# Side-chain swaps in a minibinder against a BlaI/MecI/CopY family regulator

The target was a BlaI/MecI/CopY family transcriptional regulator from Streptomyces.

Target sequence: MNHEPQEGFMAIRPFGELESEIMRIVWRQETPVTIHALISMLDGPRTPAYTTVMTVTERLREKGWLSRVKIGRSYHYGADRSADFYTVELMRQALDAATDREGALRHFAARLDPRETTALSQALADPPAAAVPAGPPGSAVPAGPPGSAVPAGPPGSAVPAGPPGSAVPG

Starting binder, the first template: SPDLDRLIEMTEETLAAVEAGAPAEEFLRMNAETRDAAEASGEEQAETAANIVQRRLRMNPGNRRKVRSLLQYLIEIFKAFKQ

Predicted starting complex, target first:
């Protein structure tokens, strides 16, 4: 029996460098943003060309990470999926691809630091409610079996896009 | 447009509820009603905007500053659509 990906969202790959920067900005901003706003907030040794940022942002939208609404002459982009969704999905896919899932979990657990170990133990004893991550309409929550979700931010994210009630520092 | 005027009023009511301390369940339901009203009226861009805001509200419902900012943003968008 072939197992197909969820409709409207393919298996994900880790973001490239510019994709990560764009998603980090969008996840941190209070409101949806334009391409010009993204460019002004990129933090790198060089400012990418407008058309490069536009192309990468549009690819993220086509992959289901962003939605857009046209206001006047500009599109405003907002995140369709949270940073937590990204992290959990990558972890789920890595585990699903393992030839020995139990062994992979054991070795991963052996590499946790004490704070991570404590957090995982607490989550397993009292699993977070199926909080409402901002996934696309009609998407299944991309969580592994009960007790497998470990919330961690995406690579390069400074803002924990976490469970309901997660506050932005400030 | 009377449909956009209604959507503005509904969103202003949601913002007022947030200012009065409404819990996340309440303001999320109220904004979902605004999105559904936009859909029912055929206001396609208004529905899209309300849906984007709904998803963002769900990400950080406890951050009251961000919740207020998103609802104010939605009001401004609906006003812009009237222009």

All structures and binding effects were computed, and none was measured.

## Trial 1: p.Tyr73Phe

Mutant: p.Tyr73Phe; predicted classification: affinity-reducing. In binder helix 4, Tyr73 had rested against target Thr31, Pro32 and His76 and hydrogen-bonded to that histidine. Phenylalanine kept these neighbours but had no hydroxyl for the bond, and the binder shifted. Weaker engagement of target His76 was a plausible cause. The template stayed unchanged.

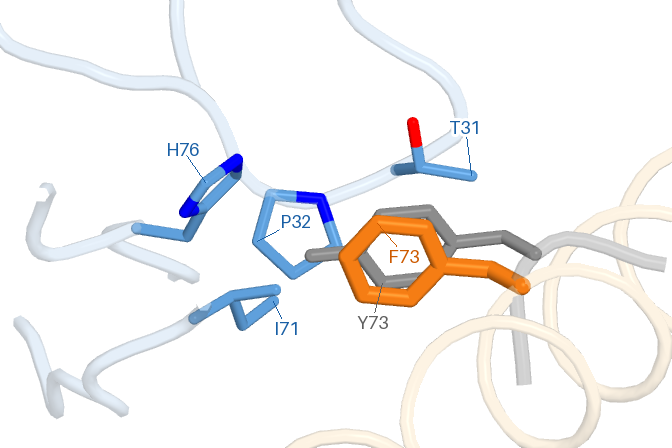
The p.Tyr73Phe swap, with the old side chain gray, the new one orange, and target Thr31, Pro32, Ile71 and His76 blue. Only one of the repeated predictions is pictured each time, with dashes for its possible hydrogen bonds; the text follows the consensus of the predictions, so the two can differ.

## Trial 2: p.Arg65Thr and p.Ser69Leu

The binder was altered by p.Arg65Thr and p.Ser69Leu. Its predicted grip was greatly loosened. Both helix 4 residues had held target Glu30, Arg65 by a salt bridge and Ser69 by a hydrogen bond. The variant could not be placed reliably. Removing the carboxylate's partners probably hurt, although the two effects could not be separated.

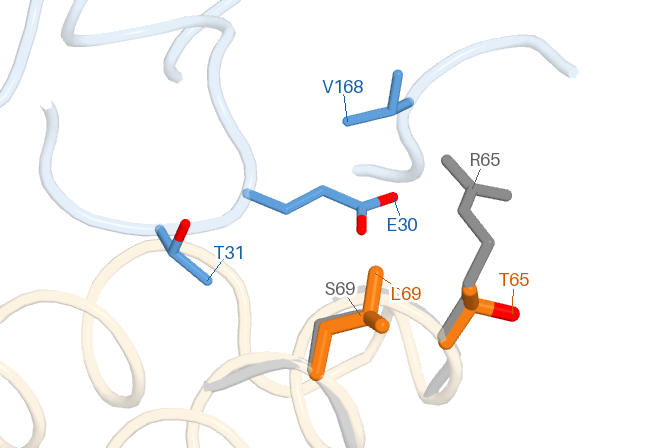
The p.Arg65Thr and p.Ser69Leu swaps with target Glu30 and Thr31.

## Trial 3: p.Leu70Tyr

In the prediction, p.Leu70Tyr rendered the binder far less sticky toward the target. Leu70, in binder helix 4, had lain against target Glu30 and Thr31. No convincing complex emerged with tyrosine, whose larger, rigid ring may have crowded this target loop.

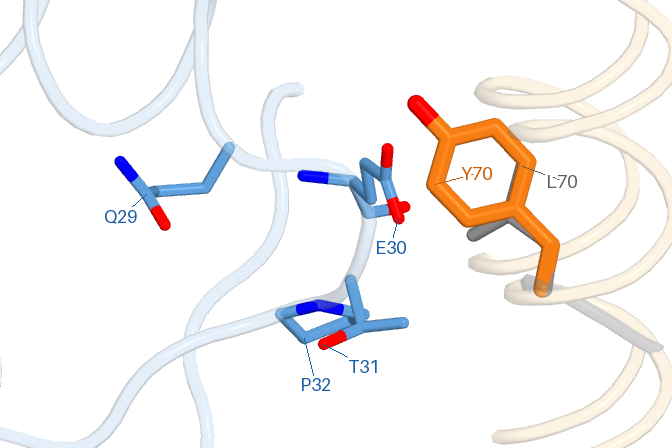
The p.Leu70Tyr swap with target Gln29, Glu30, Thr31 and Pro32.

## Trial 4: p.Arg55Leu and p.Lys66Tyr

Mutant: p.Arg55Leu with p.Lys66Tyr; predicted classification: strongly affinity-reducing. In binder helix 3, Arg55 had formed a hydrogen bond to target Ser67 and a salt bridge to target Asp80, while Lys66 in helix 4 touched target Glu30. The variant's placement was uncertain. Each swap removed a positive charge beside an acidic residue, but neither could be blamed individually.

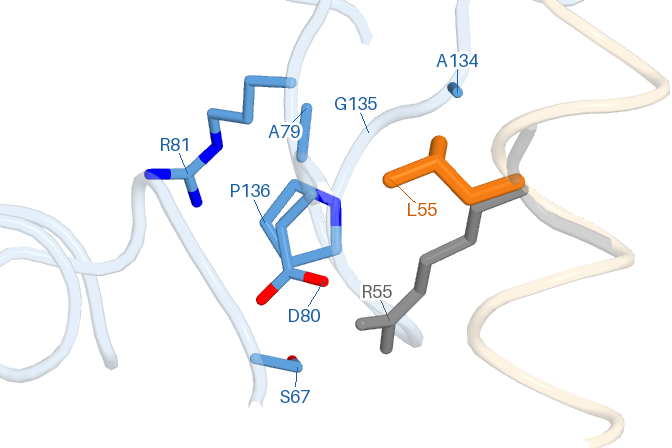
The p.Arg55Leu swap with target Ser67, Ala79, Asp80 and Arg81.

## Trial 5: p.Arg55Glu

The binder was altered by p.Arg55Glu. Its modelled hold on the target became much looser, and no dependable arrangement was found. Glutamate put a negative charge where arginine had paired with target Asp80, so repulsion between carboxylates was a likely explanation.

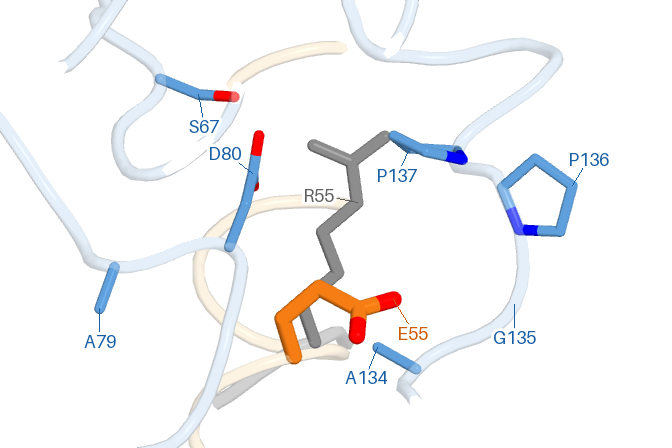
The p.Arg55Glu swap with target Ser67, Ala79 and Asp80.

## Trial 6: p.Arg58Glu

As computed, p.Arg58Glu made the binder much less sticky. Arg58, in binder helix 3, had no consistent target partner, yet reversing its charge left the complex without a trustworthy geometry. Direct contacts did not explain the loss.

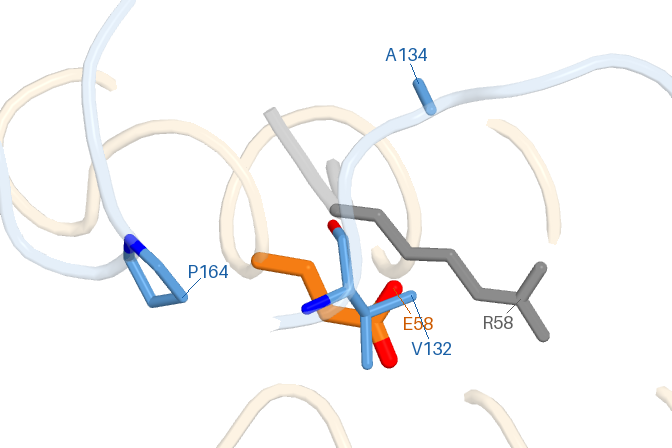
The p.Arg58Glu swap with target Val132, Ala134 and Pro164.

## Trial 7: p.Arg55Val

Mutant: p.Arg55Val; predicted classification: affinity-enhancing. Valine still touched target Asp80 but gave up the salt bridge and the hydrogen bond to target Ser67.

The binder settled differently. Its Ile52 traded target Arg68 and Val69 for Gly78, its Met59 traded target Ala79 for Trp27, and its Arg56 gained a hydrogen bond to the backbone of that tryptophan. The shorter side chain may have allowed a fit that outweighed the lost polar contacts. This variant became the template.

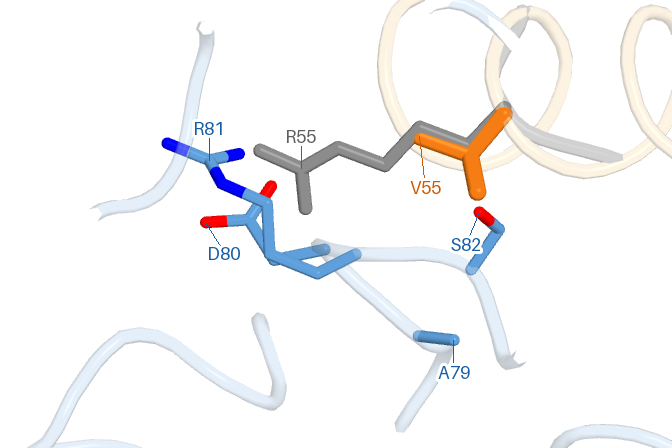
The p.Arg55Val swap with target Ala79, Asp80, Arg81 and Ser82.

## Trial 8: p.Arg58Met and p.Phe81Leu

The template was altered by p.Arg58Met and p.Phe81Leu. Its predicted grip was thereby loosened. Binder Arg58 had only grazed target Ala149, and methionine found no regular partner. In binder helix 4, Leu81 brushed target Val69 and Lys70 as lightly as Phe81 had. The binder moved, but these faint contacts offered little explanation.

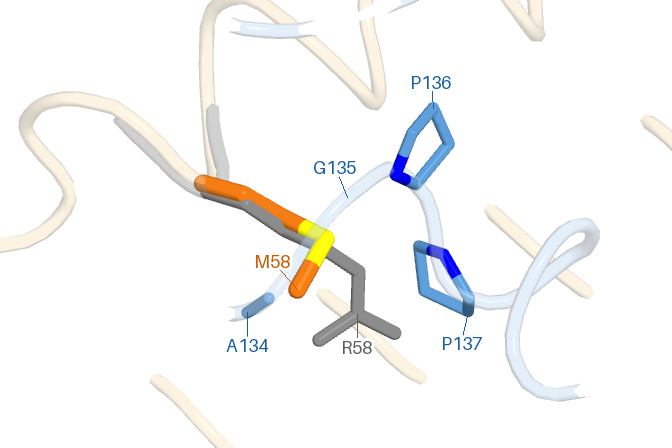
The p.Arg58Met swap with target Ala134 through Pro137.

## Trial 9: p.Glu25Leu

In this trial, p.Glu25Leu sharply lowered the binder's predicted stickiness. Glu25 sat in binder helix 2 without a lasting target contact, and the leucine variant had no well-defined bound position. The contacts gave no reason for the drop.

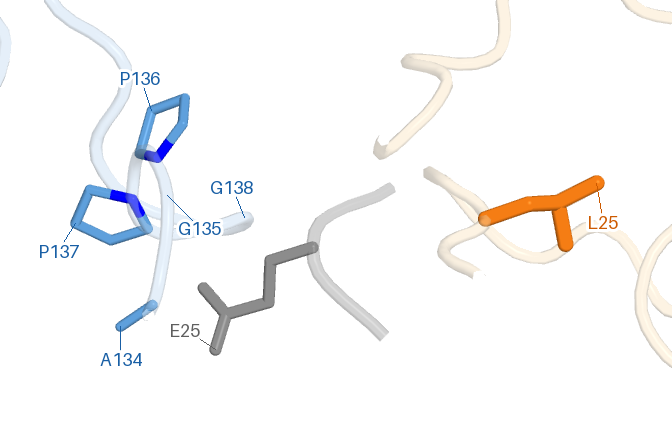
The p.Glu25Leu swap with target Ala134 through Gly138.

## Trial 10: p.Gln45Ile

Mutant: p.Gln45Ile; computed classification: strongly affinity-reducing. In the template's helix 3, Gln45 had leaned on target Lys70 and hydrogen-bonded to its backbone. Isoleucine's branched hydrocarbon side chain could not supply that bond, which may be why no reliable complex was obtained.

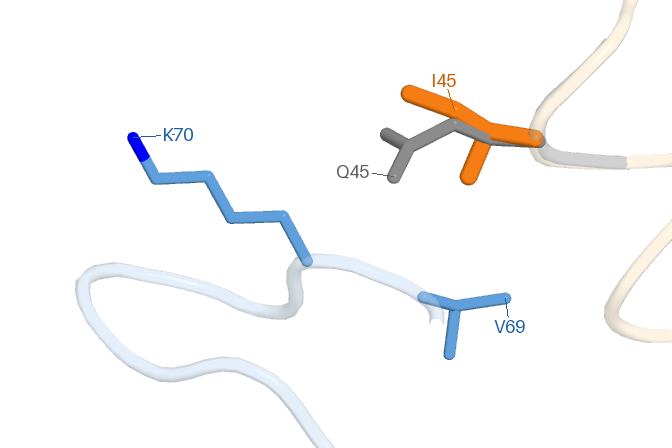
The p.Gln45Ile swap with target Val69 and Lys70.

## Trial 11: p.Ala49Tyr and p.Pro61Ile

The binder received p.Ala49Tyr and p.Pro61Ile. Its expected grip slackened greatly, and its position became uncertain. Ala49 in binder helix 3 had just reached target Val69, while Pro61 lay in a binder loop with no persistent contact. Tyrosine might have crowded the target strand, or losing proline might have relaxed the binder loop; the trial could not distinguish these.

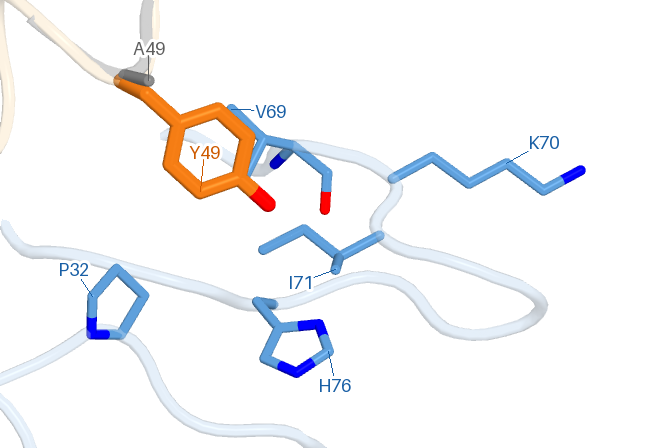
The p.Ala49Tyr swap with target Val69, Lys70, Ile71 and His76.

## Trial 12: p.Thr48Phe

As modelled, p.Thr48Phe left the binder far less sticky. Thr48 in binder helix 3 had sat against target Val69, and the variant could not be seated with confidence. A phenyl ring was perhaps too bulky for the space between helix and strand. The p.Arg55Val design remained the template.

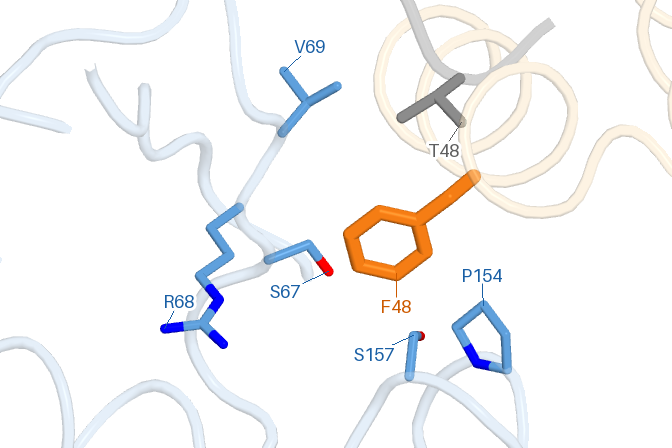
The p.Thr48Phe swap with target Ser67, Arg68 and Val69.

## Trial 13: p.Val55Lys and p.Tyr73Trp

Mutant: p.Val55Lys with p.Tyr73Trp; predicted classification: strongly affinity-enhancing. Where valine had merely touched target Asp80, lysine added a salt bridge. The template's Tyr73 had contacted only target Thr31 and Pro32, whereas the broader tryptophan also reached target Val69 and His76, spanning loop and strands.

The binder shifted again. Its Ile52 returned to target Arg68 and Val69 and its Met59 to target Ala79, while the contacts with target Gly78 and Trp27 disappeared. Charge pairing and wider aromatic packing could both have helped, but neither swap was tested alone. Both were carried into the new template.

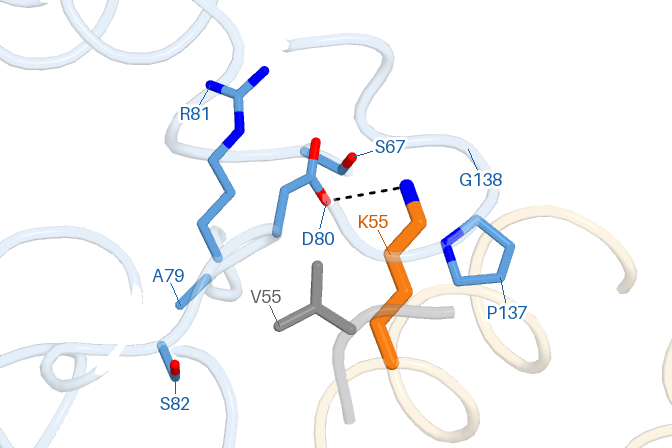
The p.Val55Lys swap with target Ser67 and Ala79 through Ser82.

## Trial 14: p.Ile77Ala

The binder was altered by p.Ile77Ala. Its predicted grip was thereby tightened. In binder helix 4, alanine kept the contact that isoleucine had made with target Ile71. Binder Trp73 now reached that residue too, and binder Leu70 regained target Glu30. Trimming the side chain seemed to let its neighbours pack more closely. The swap joined the template.

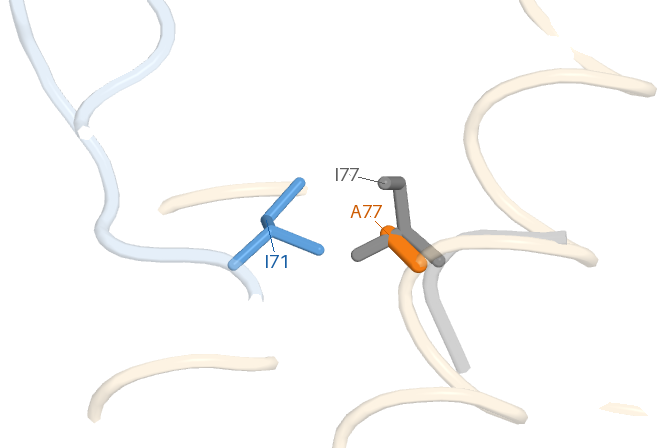
The p.Ile77Ala swap with target Ile71.

## Trial 15: p.Met59Val

In the prediction, p.Met59Val rendered the binder less sticky. From binder helix 3, Met59 had stretched along target Ala79, Asp80, Arg81 and Ser82, of which valine reached only Ser82. The binder moved, its Arg56 losing contact with target Ala79 and its Arg65 and Leu70 losing packing against target Glu30. Methionine's length and flexibility apparently suited this stretch, and it was retained.

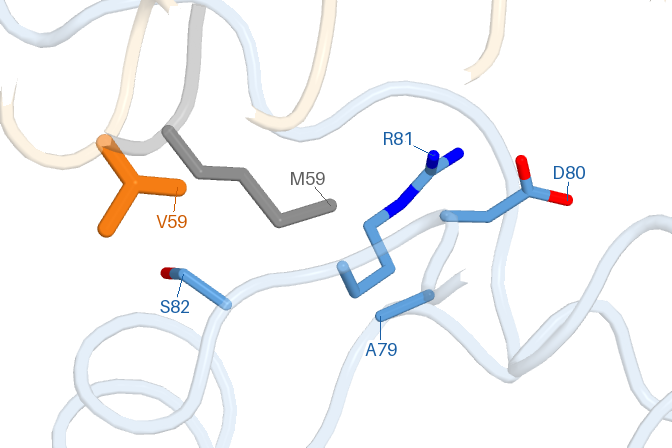
The p.Met59Val swap with target Ala79 through Ser82.

## Trial 16: p.Arg56Leu and p.Ala77Gly

Mutant: p.Arg56Leu with p.Ala77Gly; predicted classification: roughly affinity-neutral. Arg56 in binder helix 3 had hydrogen-bonded to the backbone of target Val26 and Gln29. Leucine lost those bonds, kept target Ala79 and added target Pro32. Glycine only skimmed target Ile71, and binder Leu70 left target Glu30 as the complex rearranged. New nonpolar packing may have offset the losses, though the separate effects were unknown. The template was kept.

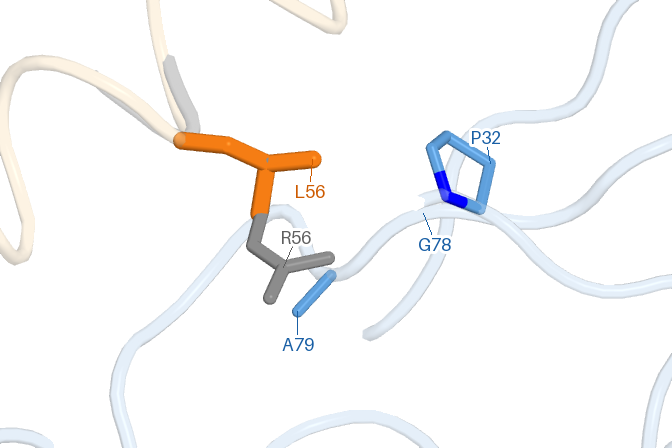
The p.Arg56Leu swap with target Pro32, Gly78 and Ala79.

## Trial 17: p.Lys55Arg and p.Ala77Leu

The template was altered by p.Lys55Arg and p.Ala77Leu. Its computed grip was greatly loosened. Arginine preserved the salt bridge to target Asp80, and leucine touched target Val69 as well as Ile71. However, the binder shifted: its Ala49 lost target Val69, its Trp73 lost target His76, and its Phe81 lost target Ile71. Extra bulk at either swapped position may have displaced these neighbours. Neither swap was kept.

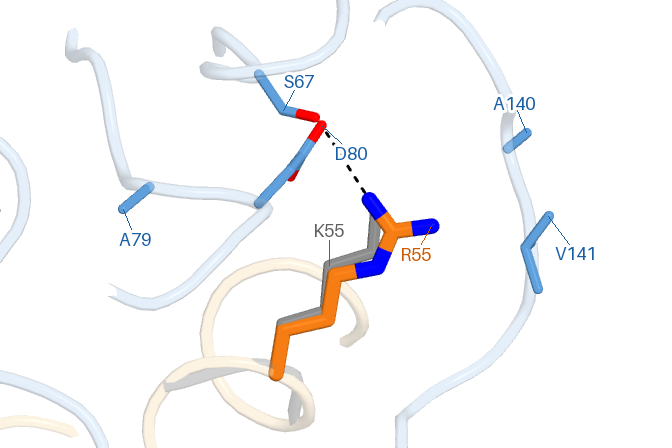
The p.Lys55Arg swap with target Ser67, Ala79 and Asp80.

## The design with p.Arg55Lys, p.Tyr73Trp and p.Ile77Ala

The trial 14 variant ranked best overall, with a confidently modelled interface and far better predicted binding than the start.

Final sequence: SPDLDRLIEMTEETLAAVEAGAPAEEFLRMNAETRDAAEASGEEQAETAANIVQKRLRMNPGNRRKVRSLLQWLIEAFKAFKQ

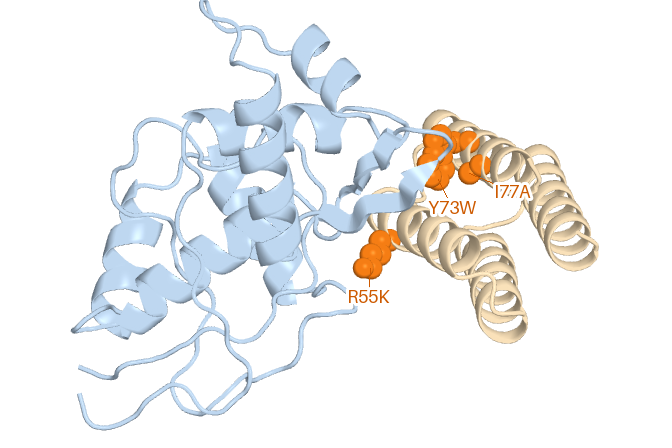
The whole final complex, with the target pale blue, the binder pale orange and the side chains that differ from the start as orange spheres.

## What the predictions favored

Binder helices 3 and 4 carried the interface. On helix 3, the predictions favored Lys55 paired with target Asp80 and a long, flexible Met59 along target Ala79 to Ser82. A salt bridge alone did not decide the ranking, since valine outranked arginine at position 55. Binder Gln45, Thr48, Ala49 and Ile52 gathered around target Val69, with a polar side chain apparently preferred at 45 and compact ones at 48 and possibly 49. The hydrogen bonds from binder Arg56 to the target backbone appeared replaceable, at least alongside p.Ala77Gly.

On helix 4, the favored combination was a broad aromatic at 73, covering target Thr31, Pro32, Val69, Ile71 and His76, with a small alanine one turn away at 77. Binder Phe81 extended this packing, while binder Arg65, Lys66, Ser69 and Leu70 surrounded target Glu30 with positive charge, a hydroxyl and aliphatic surface.

Single swaps argued against glutamate at binder positions 55 and 58, aromatic bulk at 48 and 70, phenylalanine at 73, valine at 59, isoleucine at 45 and leucine at 25. Paired swaps suggested, less firmly, avoiding larger residues at 49 and 77 and keeping the polar partners of target Glu30.